Designing a minibinder against a cryptophyte HIT domain-containing protein

The target is a HIT domain-containing protein from Cryptophyceae, possibly a single domain of it, with the sequence: MSESLFSMLMRVRPGNFPEQIVYEDEKVMAFLDKFPQVDGHTLVVPKEQVEKVHEMSGETAAAVGAALSKVAAKVVAATGCADYNVICNNGKISGQEVPHVHFHIIPRREGDYTSSWAKSIEENRATGNPRPEKLPDEGAFTGKLATMRDAIRS

The starting minibinder has the sequence: SEREEALADLIYLLWYFLRYPGKKLPEAERARIRRTGKGVVLTEADRRNGRAILEFNGGDPDRAFAFLQEVPRQ

Predicted structure:
């Protein structure tokens, strides 16, 4: 497979993508999900492009594990959510849309949009638990979004 | 849908040719088309990647194309 969307984003950093980045080291980048299910929804993505979790090199898997711990702590601190999911979808049937292994950190609150993980996004919207707006496509982040992003970065 | 899938395939093909300007399809793919009579075959992963690029750009092919043009050649 050719270069994935995530590999493109990490290499090129097009437009305002740098506004989404909250952590980076030699092997891993974490950035806010552009289409968040909840405020603070963050992706932890290895720079090594493989599709599924079991295809990562041992060095990449170790780096991801360390980054998950660090990023989750920052997300908890920034959002005030003590509880969260760490989810990795592997393959089309499991719901993986970008064929580049990535880990969701999803902070949880009582009654949030993801209160039923198995439900469709449309069903959760209909129950009055609105999904956040997609992140801005252009320009610098401002307001509460920028404050949260900066808190996660610190 | 079948239309969204076709658009994702088109965006991925545009990305492929932007990355390899002046190149023809690889000989293996050309041989397969001659043998089967079918057009360019994208892997299931390639199609997911194309759809991801399209959806990252709001489902708008013009925005997806502009996005791909911002990605410099390797």
């Amino acid at each position: 497979m050719s270069e994935s969307l995530f590999s493109m984003l990490m290499r090129v950093r097009p437009g305002n993508f740098p506004e989404q980045i909250v952590y980076e080291d030699e092997k891993v980048m974490a950035f806010l999900d552009k289409f968040p299910q909840v405020d603070g929804h963050t992706l932890v993505v290895p720079k090594e492009q493989v599709e599924k979790v079991h295809e990562m090199s041992g060095e990449t898997a170790a780096a991801v594990g360390a980054a998950l711990s660090k990023v989750a702590a920052k997300v908890v601190a920034a959002t005030g959510c003590a509880d969260y999911n760490v989810i990795c979808n592997n393959g089309k049937i499991s719901g993986q849309e970008v064929p580049h292994v990535h880990f969701h950190i999803i902070p949880r609150r009582e009654g949030d949009y993801t209160s039923s993980w198995a439900k469709s996004i449309e069903e959760n919207r209909a129950t009055g638990n609105p999904r956040p707006e997609k992140l801005p496509d252009e320009g610098a982040f401002t307001g509460k979004l920028a404050t949260m992003r900066d808190a996660i970065r610190s | 849908s079948e239309r969204e899938e076709a658009l994702a395939d088109l965006i991925y093909l545009l990305w492929y040719f932007l990355r390899y300007p002046g190149k023809k399809l690889p000989e293996a793919e050309r041989a397969r088309i001659r043998r089967t009579g079918k057009g360019v075959v994208l892997t299931e992963a390639d199609r997911r990647n194309g759809r991801a690029i399209l959806e990252f750009n709001g489902g708008d092919p013009d925005r997806a194309f502009a996005f791909l043009q911002e990605v410099p050649r390797q």

All structures and binding effects described here are computed predictions rather than measurements.

The first mutant has glycine in place of the binder's Arg48, leucine in place of Ala52 and methionine in place of Gln74. It ranks far worse than the starting design. In the binder's third helix, Arg48 forms a salt bridge with target Glu51 and hydrogen bonds with Gln96, while Ala52 rests against target Val98. The mutant cannot be placed reliably, but glycine would forfeit those bonds and leucine may be too bulky.

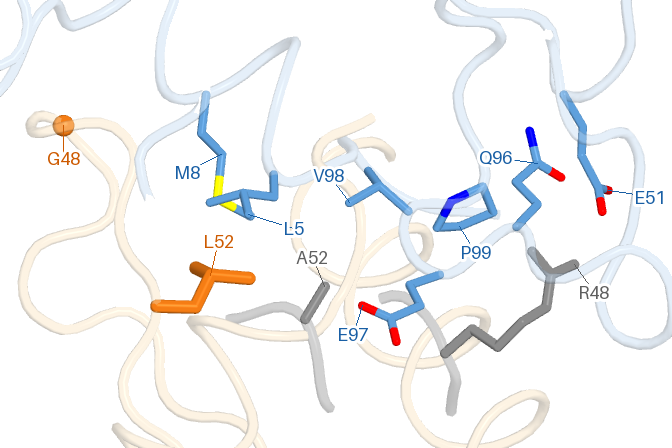
Glycine in place of Arg48 and leucine in place of Ala52, overlaid on the earlier pose near target Glu51 and Val98, with old side chains gray, new ones orange and target residues blue. Here and below, any dashes link polar atoms that lie close in one sampled model; the text follows the consensus of the predictions, so the two can differ.

With serine in place of Ala52, tyrosine in place of Phe56 and methionine in place of Arg63, the starting design is predicted to bind worse. Phe56 lies against target Leu5, Leu9 and Lys34, and Arg63 pairs with target Asp137. The new contacts are uncertain; adding hydroxyls to largely nonpolar sites and removing a paired charge could each be costly.

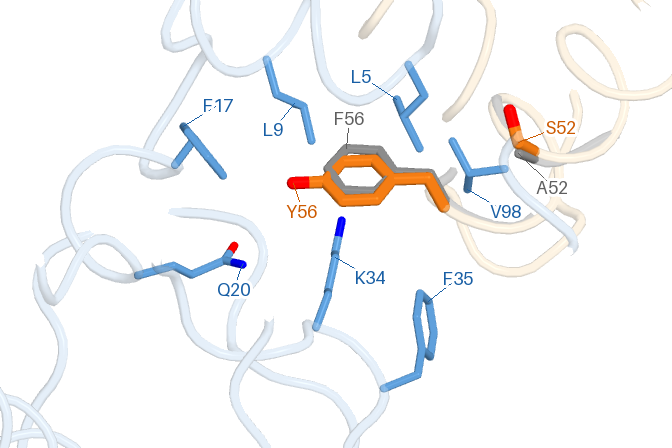
Tyrosine in place of Phe56 and serine in place of Ala52, with target Leu5, Leu9 and Val98.

Valine in place of Trp15, tryptophan in place of Glu44 and glutamate in place of Asn49 make the modelled interaction far weaker. Trp15 originally touches target Met8, and Asn49 hydrogen bonds to the target backbone at Glu3 and Leu5. No dependable arrangement emerges, perhaps partly because glutamate cannot donate a hydrogen bond as the amide can.

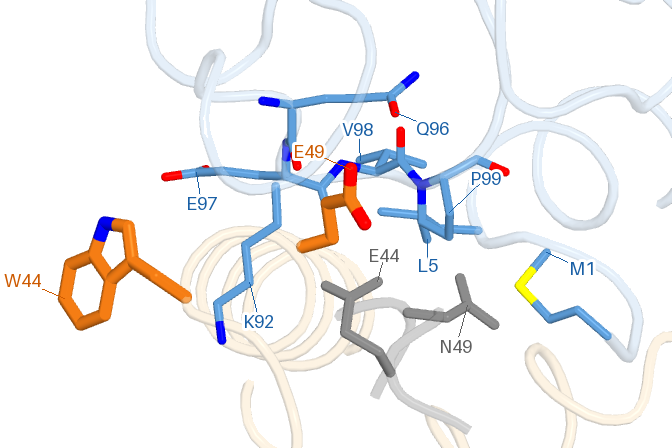
Glutamate in place of Asn49 and tryptophan in place of Glu44, overlaid on the earlier pose near target Leu5 and Lys92.

A mutant with histidine in place of Arg48, tryptophan in place of Phe67 and glutamine in place of Glu70 scores below the start. Phe67, in the fourth helix, fits against target Leu5, Leu9 and Pro14. Tryptophan may crowd that patch and histidine may fall short of arginine's partners, though the mutant's position is unresolved.

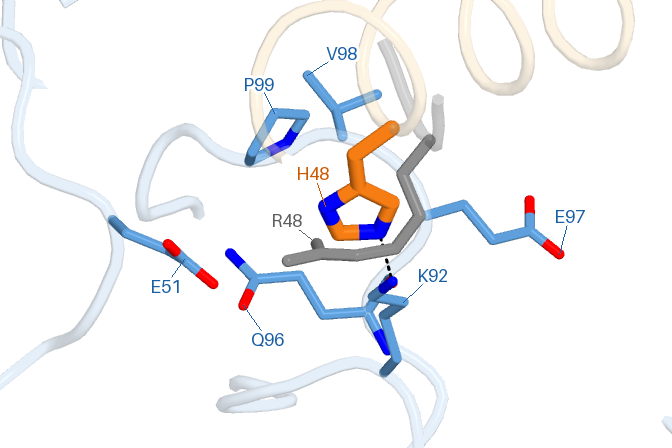
Histidine in place of Arg48, with target Glu51, Gln96 and Pro99.

Next come glutamine in place of Glu44, asparagine in place of Asp46 and aspartate in place of Glu70, and predicted binding is far worse. Glu44 lies against target Lys92, whereas Asp46 and Glu70 only graze the target. Losing two negative charges may matter, but these sparse contacts do not explain so large a drop, and the new ones are uncertain.

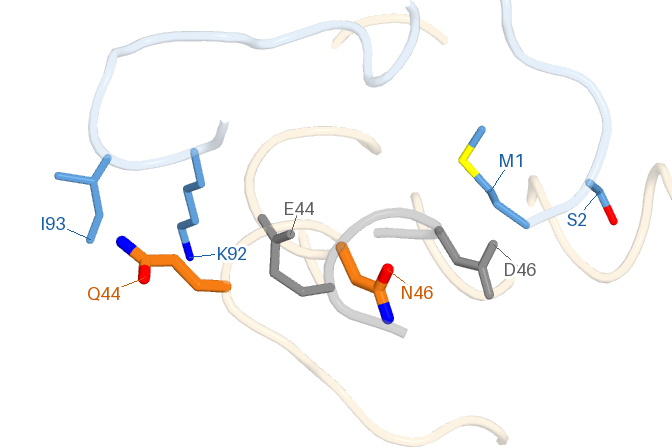
Asparagine in place of Asp46 and glutamine in place of Glu44, overlaid on the earlier pose near target Ser2 and Lys92.

The sixth mutant carries glutamine in place of Phe17, glutamine in place of Arg48 and arginine in place of Phe65. It ranks better and becomes the best design so far. Gln48 gives up the salt bridge but keeps a hydrogen bond to the backbone of target Gln96 and lies along Glu97 and Pro99, so a positive charge seems dispensable here. Positions 17 and 65 make no lasting target contact before or after. Elsewhere, binder Asp46 gains a hydrogen bond to the backbone of target Ser2 and binder Phe67 reaches target Met8, while Tyr12 and Trp15 of the first helix lose their contacts. The gain may reflect this rearrangement and cannot be assigned to one edit.

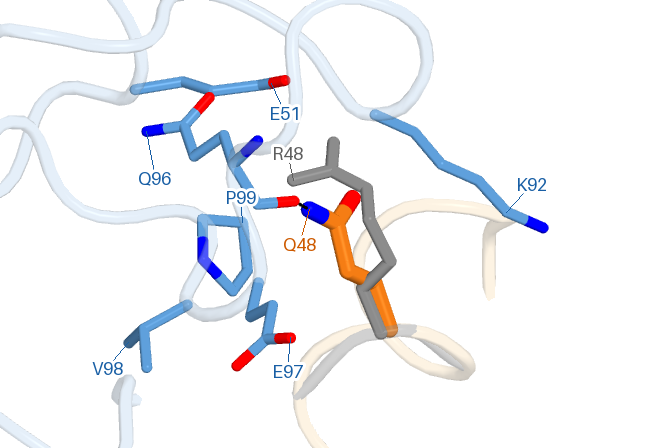
Glutamine in place of Arg48, with target Gln96, Glu97 and Pro99.

Building on that design, aspartate in place of Glu44, alanine in place of Val71 and phenylalanine in place of Pro72 make the modelled interaction stronger, and all three are carried forward. At the end of the fourth helix, Val71 and Pro72 lean on target Val12; their replacements meet target Met8 instead, and the backbone hydrogen bond to target Arg11 passes from position 72 to 71. Asp44 loses the salt bridge that Glu44 makes with target Lys92 in the preceding design. Better coverage of the nonpolar methionine plausibly outweighs that loss.

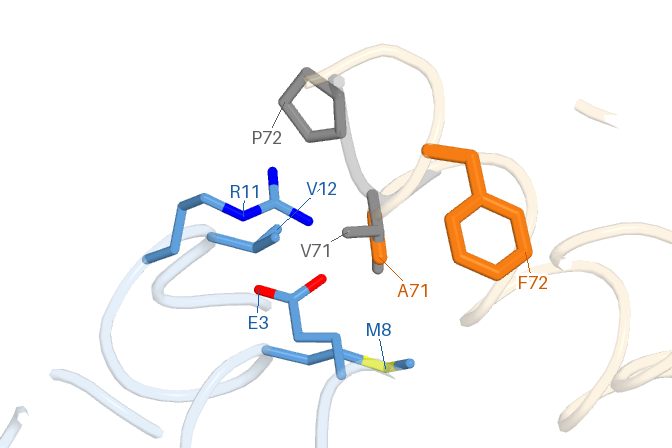
Alanine in place of Val71 and phenylalanine in place of Pro72, with target Met8, Arg11 and Val12.

With isoleucine in place of both Arg3 and Leu7 and aspartate in place of Ala45, the mutant scores far below the best design so far. Asp45 still touches target Met1 and Pro99 but brings a negative charge near target Glu51, suggesting repulsion. The isoleucines also give up faint contacts with target Ser2 and Met8.

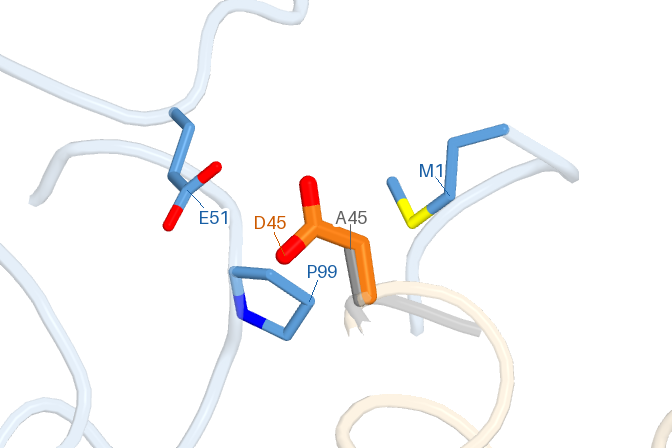
Aspartate in place of Ala45, with target Met1, Glu51 and Pro99.

Serine in place of Asp46, phenylalanine in place of the binder's Arg51 and lysine in place of Glu70 give a mutant that ranks far worse. Asp46 touches target Met1 and hydrogen bonds to both the backbone and side chain of Ser2, whereas none of the new residues holds a target contact. Serine is probably too short to keep those bonds, and removing Arg51's charge from beside target Lys92 does not compensate.

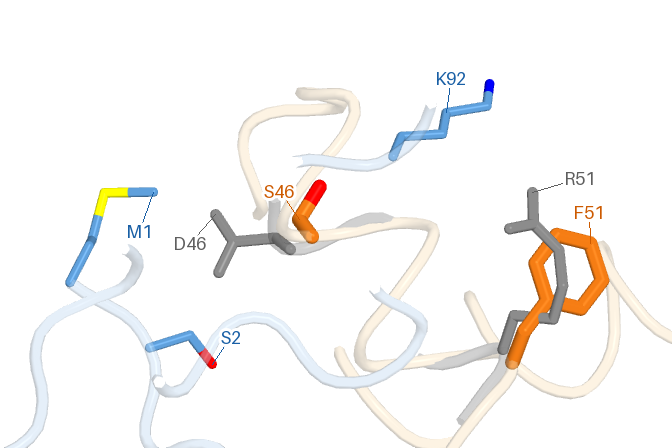
Serine in place of Asp46 and phenylalanine in place of Arg51, with target Met1, Ser2 and Lys92.

The tenth mutant, with asparagine in place of Asp46, histidine in place of Arg51 and proline in place of Ala52, is predicted to bind far worse. Its placement is doubtful. Proline lacks the backbone hydrogen needed within a helix and may distort the stretch facing target Val98, while neutral asparagine may hold target Ser2 less well.

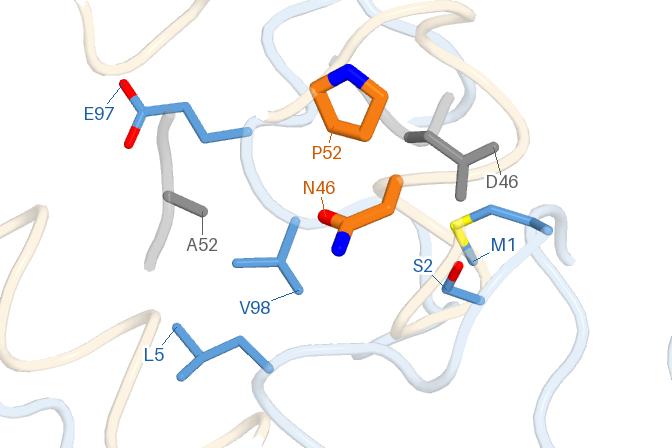
Asparagine in place of Asp46 and proline in place of Ala52, overlaid on the earlier pose near target Ser2 and Val98.

Another mutant has lysine in place of Arg19 and valine in place of both Gly50 and Glu70. It scores above the best design so far and takes over that role. Positions 19 and 50 make no steady contact in either form, and position 70 still only brushes target Val12. Elsewhere, the backbone of binder Gln74 gains a hydrogen bond to target Arg11, binder Arg51 no longer sits near target Lys92, and binder Leu68 leaves target Met8. The edited residues' own contacts do not explain the gain, which may be indirect.

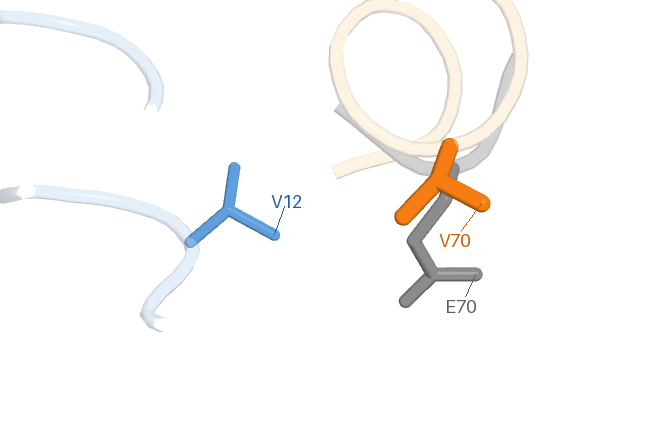
Valine in place of Glu70, with target Val12.

When this design receives methionine in place of Asn49, lysine in place of Arg63 and leucine in place of Ala71, the modelled interaction gets far weaker. Methionine cannot reproduce Asn49's hydrogen bonds to the backbone of target Glu3 and Leu5, and leucine may not fit beside target Met8. Lysine could in principle still pair with target Asp137, but the new geometry is too uncertain to tell.

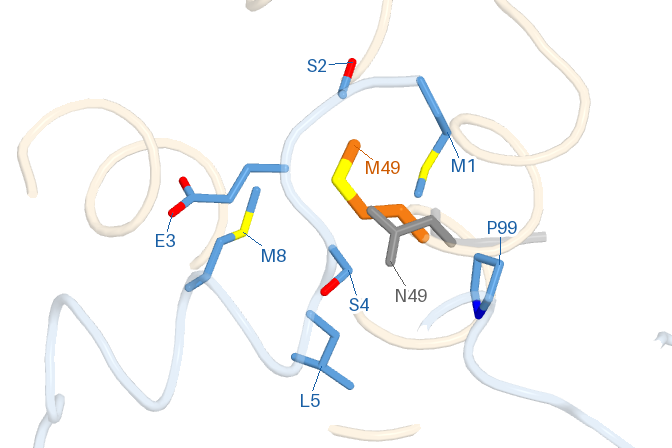
Methionine in place of Asn49, overlaid on the earlier pose near target Glu3, Ser4 and Leu5.

The combination of tyrosine in place of Gln48, lysine in place of Ala52 and histidine in place of Arg63 ranks far worse. It yields no trustworthy complex. The larger side chains at 48 and 52 may obstruct the target loop from Gln96 to Pro99, and mostly neutral histidine is a poor substitute in the salt bridge with target Asp137.

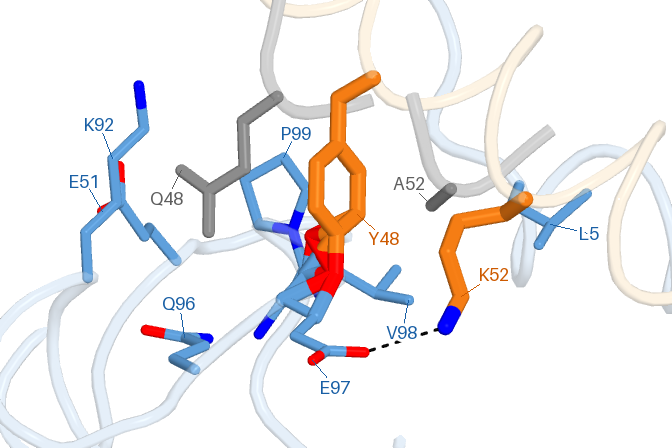
Tyrosine in place of Gln48 and lysine in place of Ala52, with target Gln96, Glu97 and Val98.

Phenylalanine in place of Ala45, glutamate in place of Asp46 and aspartate in place of Asn49 leave the mutant scoring far below the best design so far. All three original residues touch target Met1. The new contacts are unclear, but added bulk could disrupt this cluster, and aspartate keeps asparagine's shape without its hydrogen bond donor.

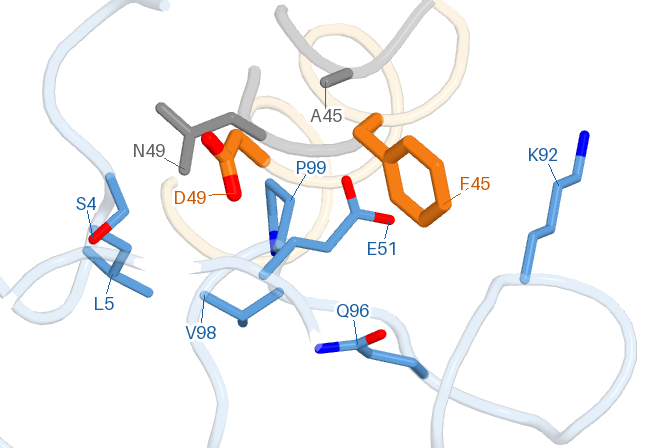
Aspartate in place of Asn49 and phenylalanine in place of Ala45, with target Ser4, Leu5 and Pro99.

With phenylalanine in place of Asn49, threonine in place of Ala52 and leucine in place of Ala71, the binder is predicted to bind far worse. Phenylalanine offers no polar group to the target backbone, and the other edits enlarge residues resting on target Val98 and Met8. Lost bonds and crowding are both plausible, although the mutant has no well-defined position.

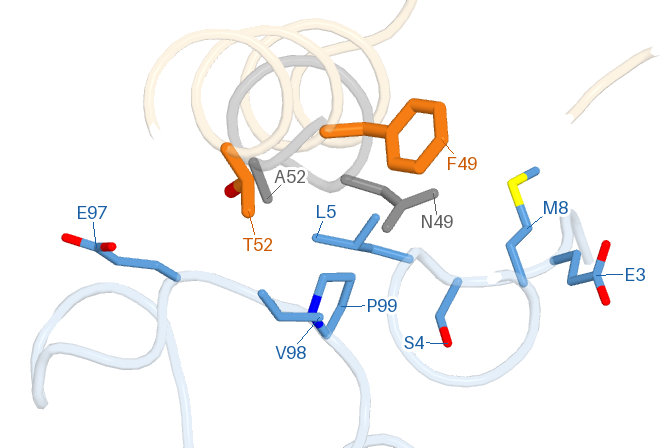
Phenylalanine in place of Asn49 and threonine in place of Ala52, with target Glu3, Leu5 and Val98.

The sixteenth mutant has leucine in place of Ala52, glutamine in place of Phe56 and tyrosine in place of Arg63, and it ranks far worse. Its contacts cannot be read reliably. The edits remove the ring covering target Leu5 and Leu9 and the charge paired with target Asp137, and may also crowd target Val98.

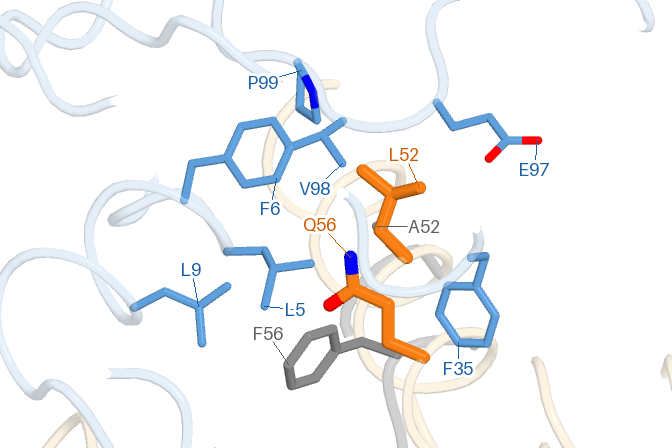
Glutamine in place of Phe56 and leucine in place of Ala52, overlaid on the earlier pose near target Leu5, Leu9 and Val98.

Serine in place of Arg3, together with isoleucine in place of both Ala45 and Asp46, makes the modelled interaction far weaker. Arg3 and Asp46 both hydrogen bond to target Ser2 in the best design so far; Ser3 loses contact and Ile46 scarcely reaches it. Ile45 meets target Pro99 rather than Met1. The likely cost is a lost polar hold on the start of the target chain.

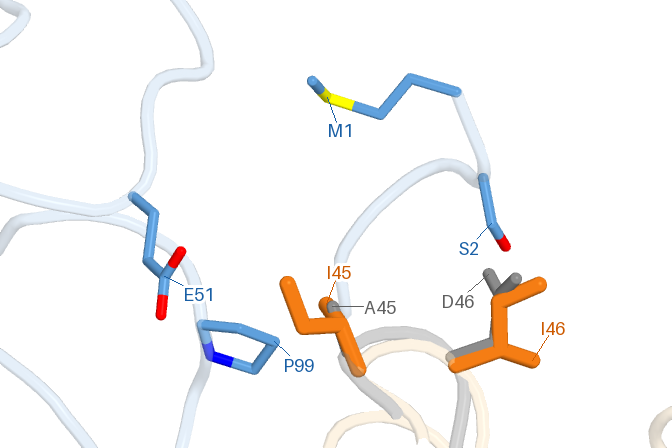
Isoleucine in place of Ala45 and Asp46, with target Met1, Ser2 and Pro99.

A mutant bearing serine in place of Gln48, leucine in place of Asn49 and tyrosine in place of Ala71 scores far below the best design so far. Both amides normally bond to the target backbone, which serine may not reach and leucine's side chain cannot hydrogen bond to. Tyrosine may also crowd target Met8, though the arrangement is uncertain.

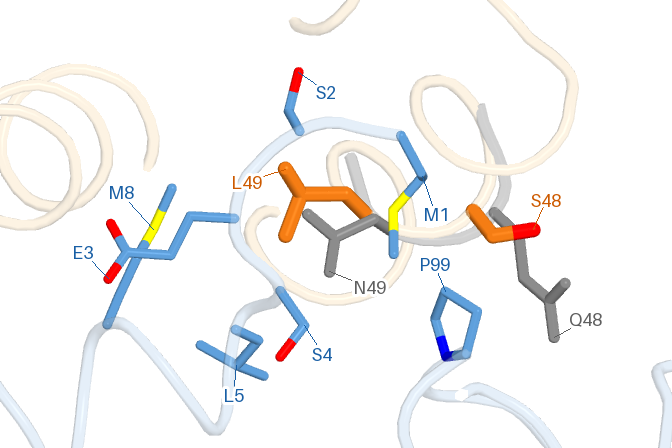
Leucine in place of Asn49 and serine in place of Gln48, overlaid on the earlier pose near target Glu3, Leu5 and Pro99.

With asparagine in place of Leu7, leucine in place of Ala45 and tyrosine in place of Ala71, predicted binding is far worse. Leu7 only skims target Ser2, whereas the alanines sit directly against target Met1 and Met8. Larger residues might hold the surfaces apart, but no reliable model of the complex confirms this.

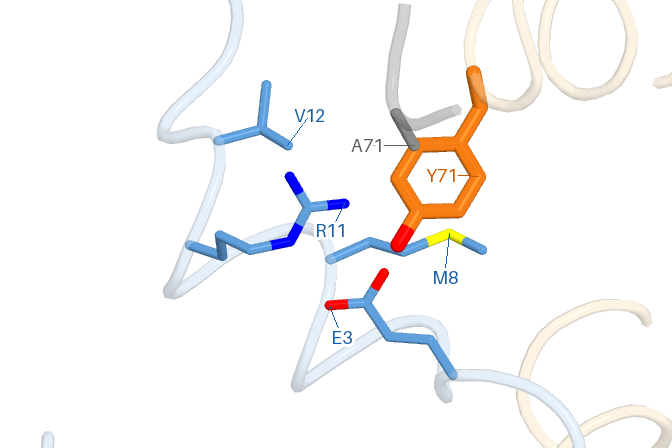
Tyrosine in place of Ala71, overlaid on the earlier pose near target Met8, Arg11 and Val12.

The best design overall is the eleventh mutant, which ranks far better than the start and has a confidently predicted interface. It accumulates Gln17, Lys19, Asp44, Gln48, Val50, Arg65, Val70, Ala71 and Phe72, giving the sequence: SEREEALADLIYLLWYQLKYPGKKLPEAERARIRRTGKGVVLTDADRQNVRAILEFNGGDPDRARAFLQVAFRQ

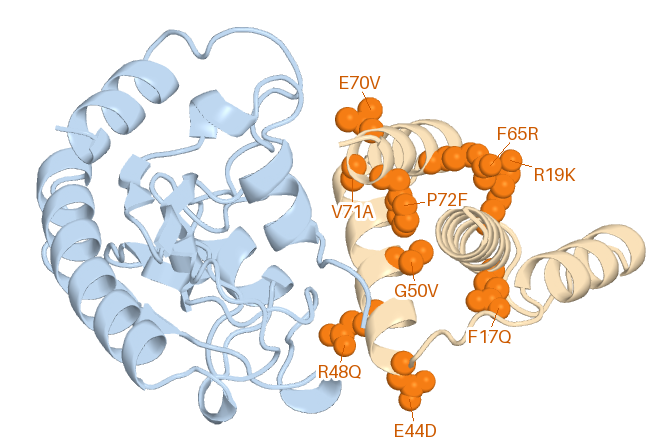
The final complex, with the target pale blue, the binder pale orange and side chains that differ from the start as orange spheres.

The predictions favor a binder whose third and fourth helices cover the target's nonpolar patch of Leu5, Met8 and Leu9 with hydrophobic side chains, here Ile53, Phe56, Phe67 and Ala71. Beside it they favor polar groups that bond to the target backbone: aspartate at 46 for Ser2, glutamine at 48 for Gln96, and asparagine at 49 for Glu3 and Leu5. Arginine at 63 supplies a salt bridge to target Asp137, and small residues at 45, 52 and 71 appear to let the surfaces approach closely.

The predictions disfavor bulk at those three alanines, a negative charge near target Glu51 at position 45, proline within the third helix, and replacement of Asp46 or Asn49, even by close relatives. Because every mutant combines several edits, these preferences are inferred from groups of changes, and none is established for a single position alone.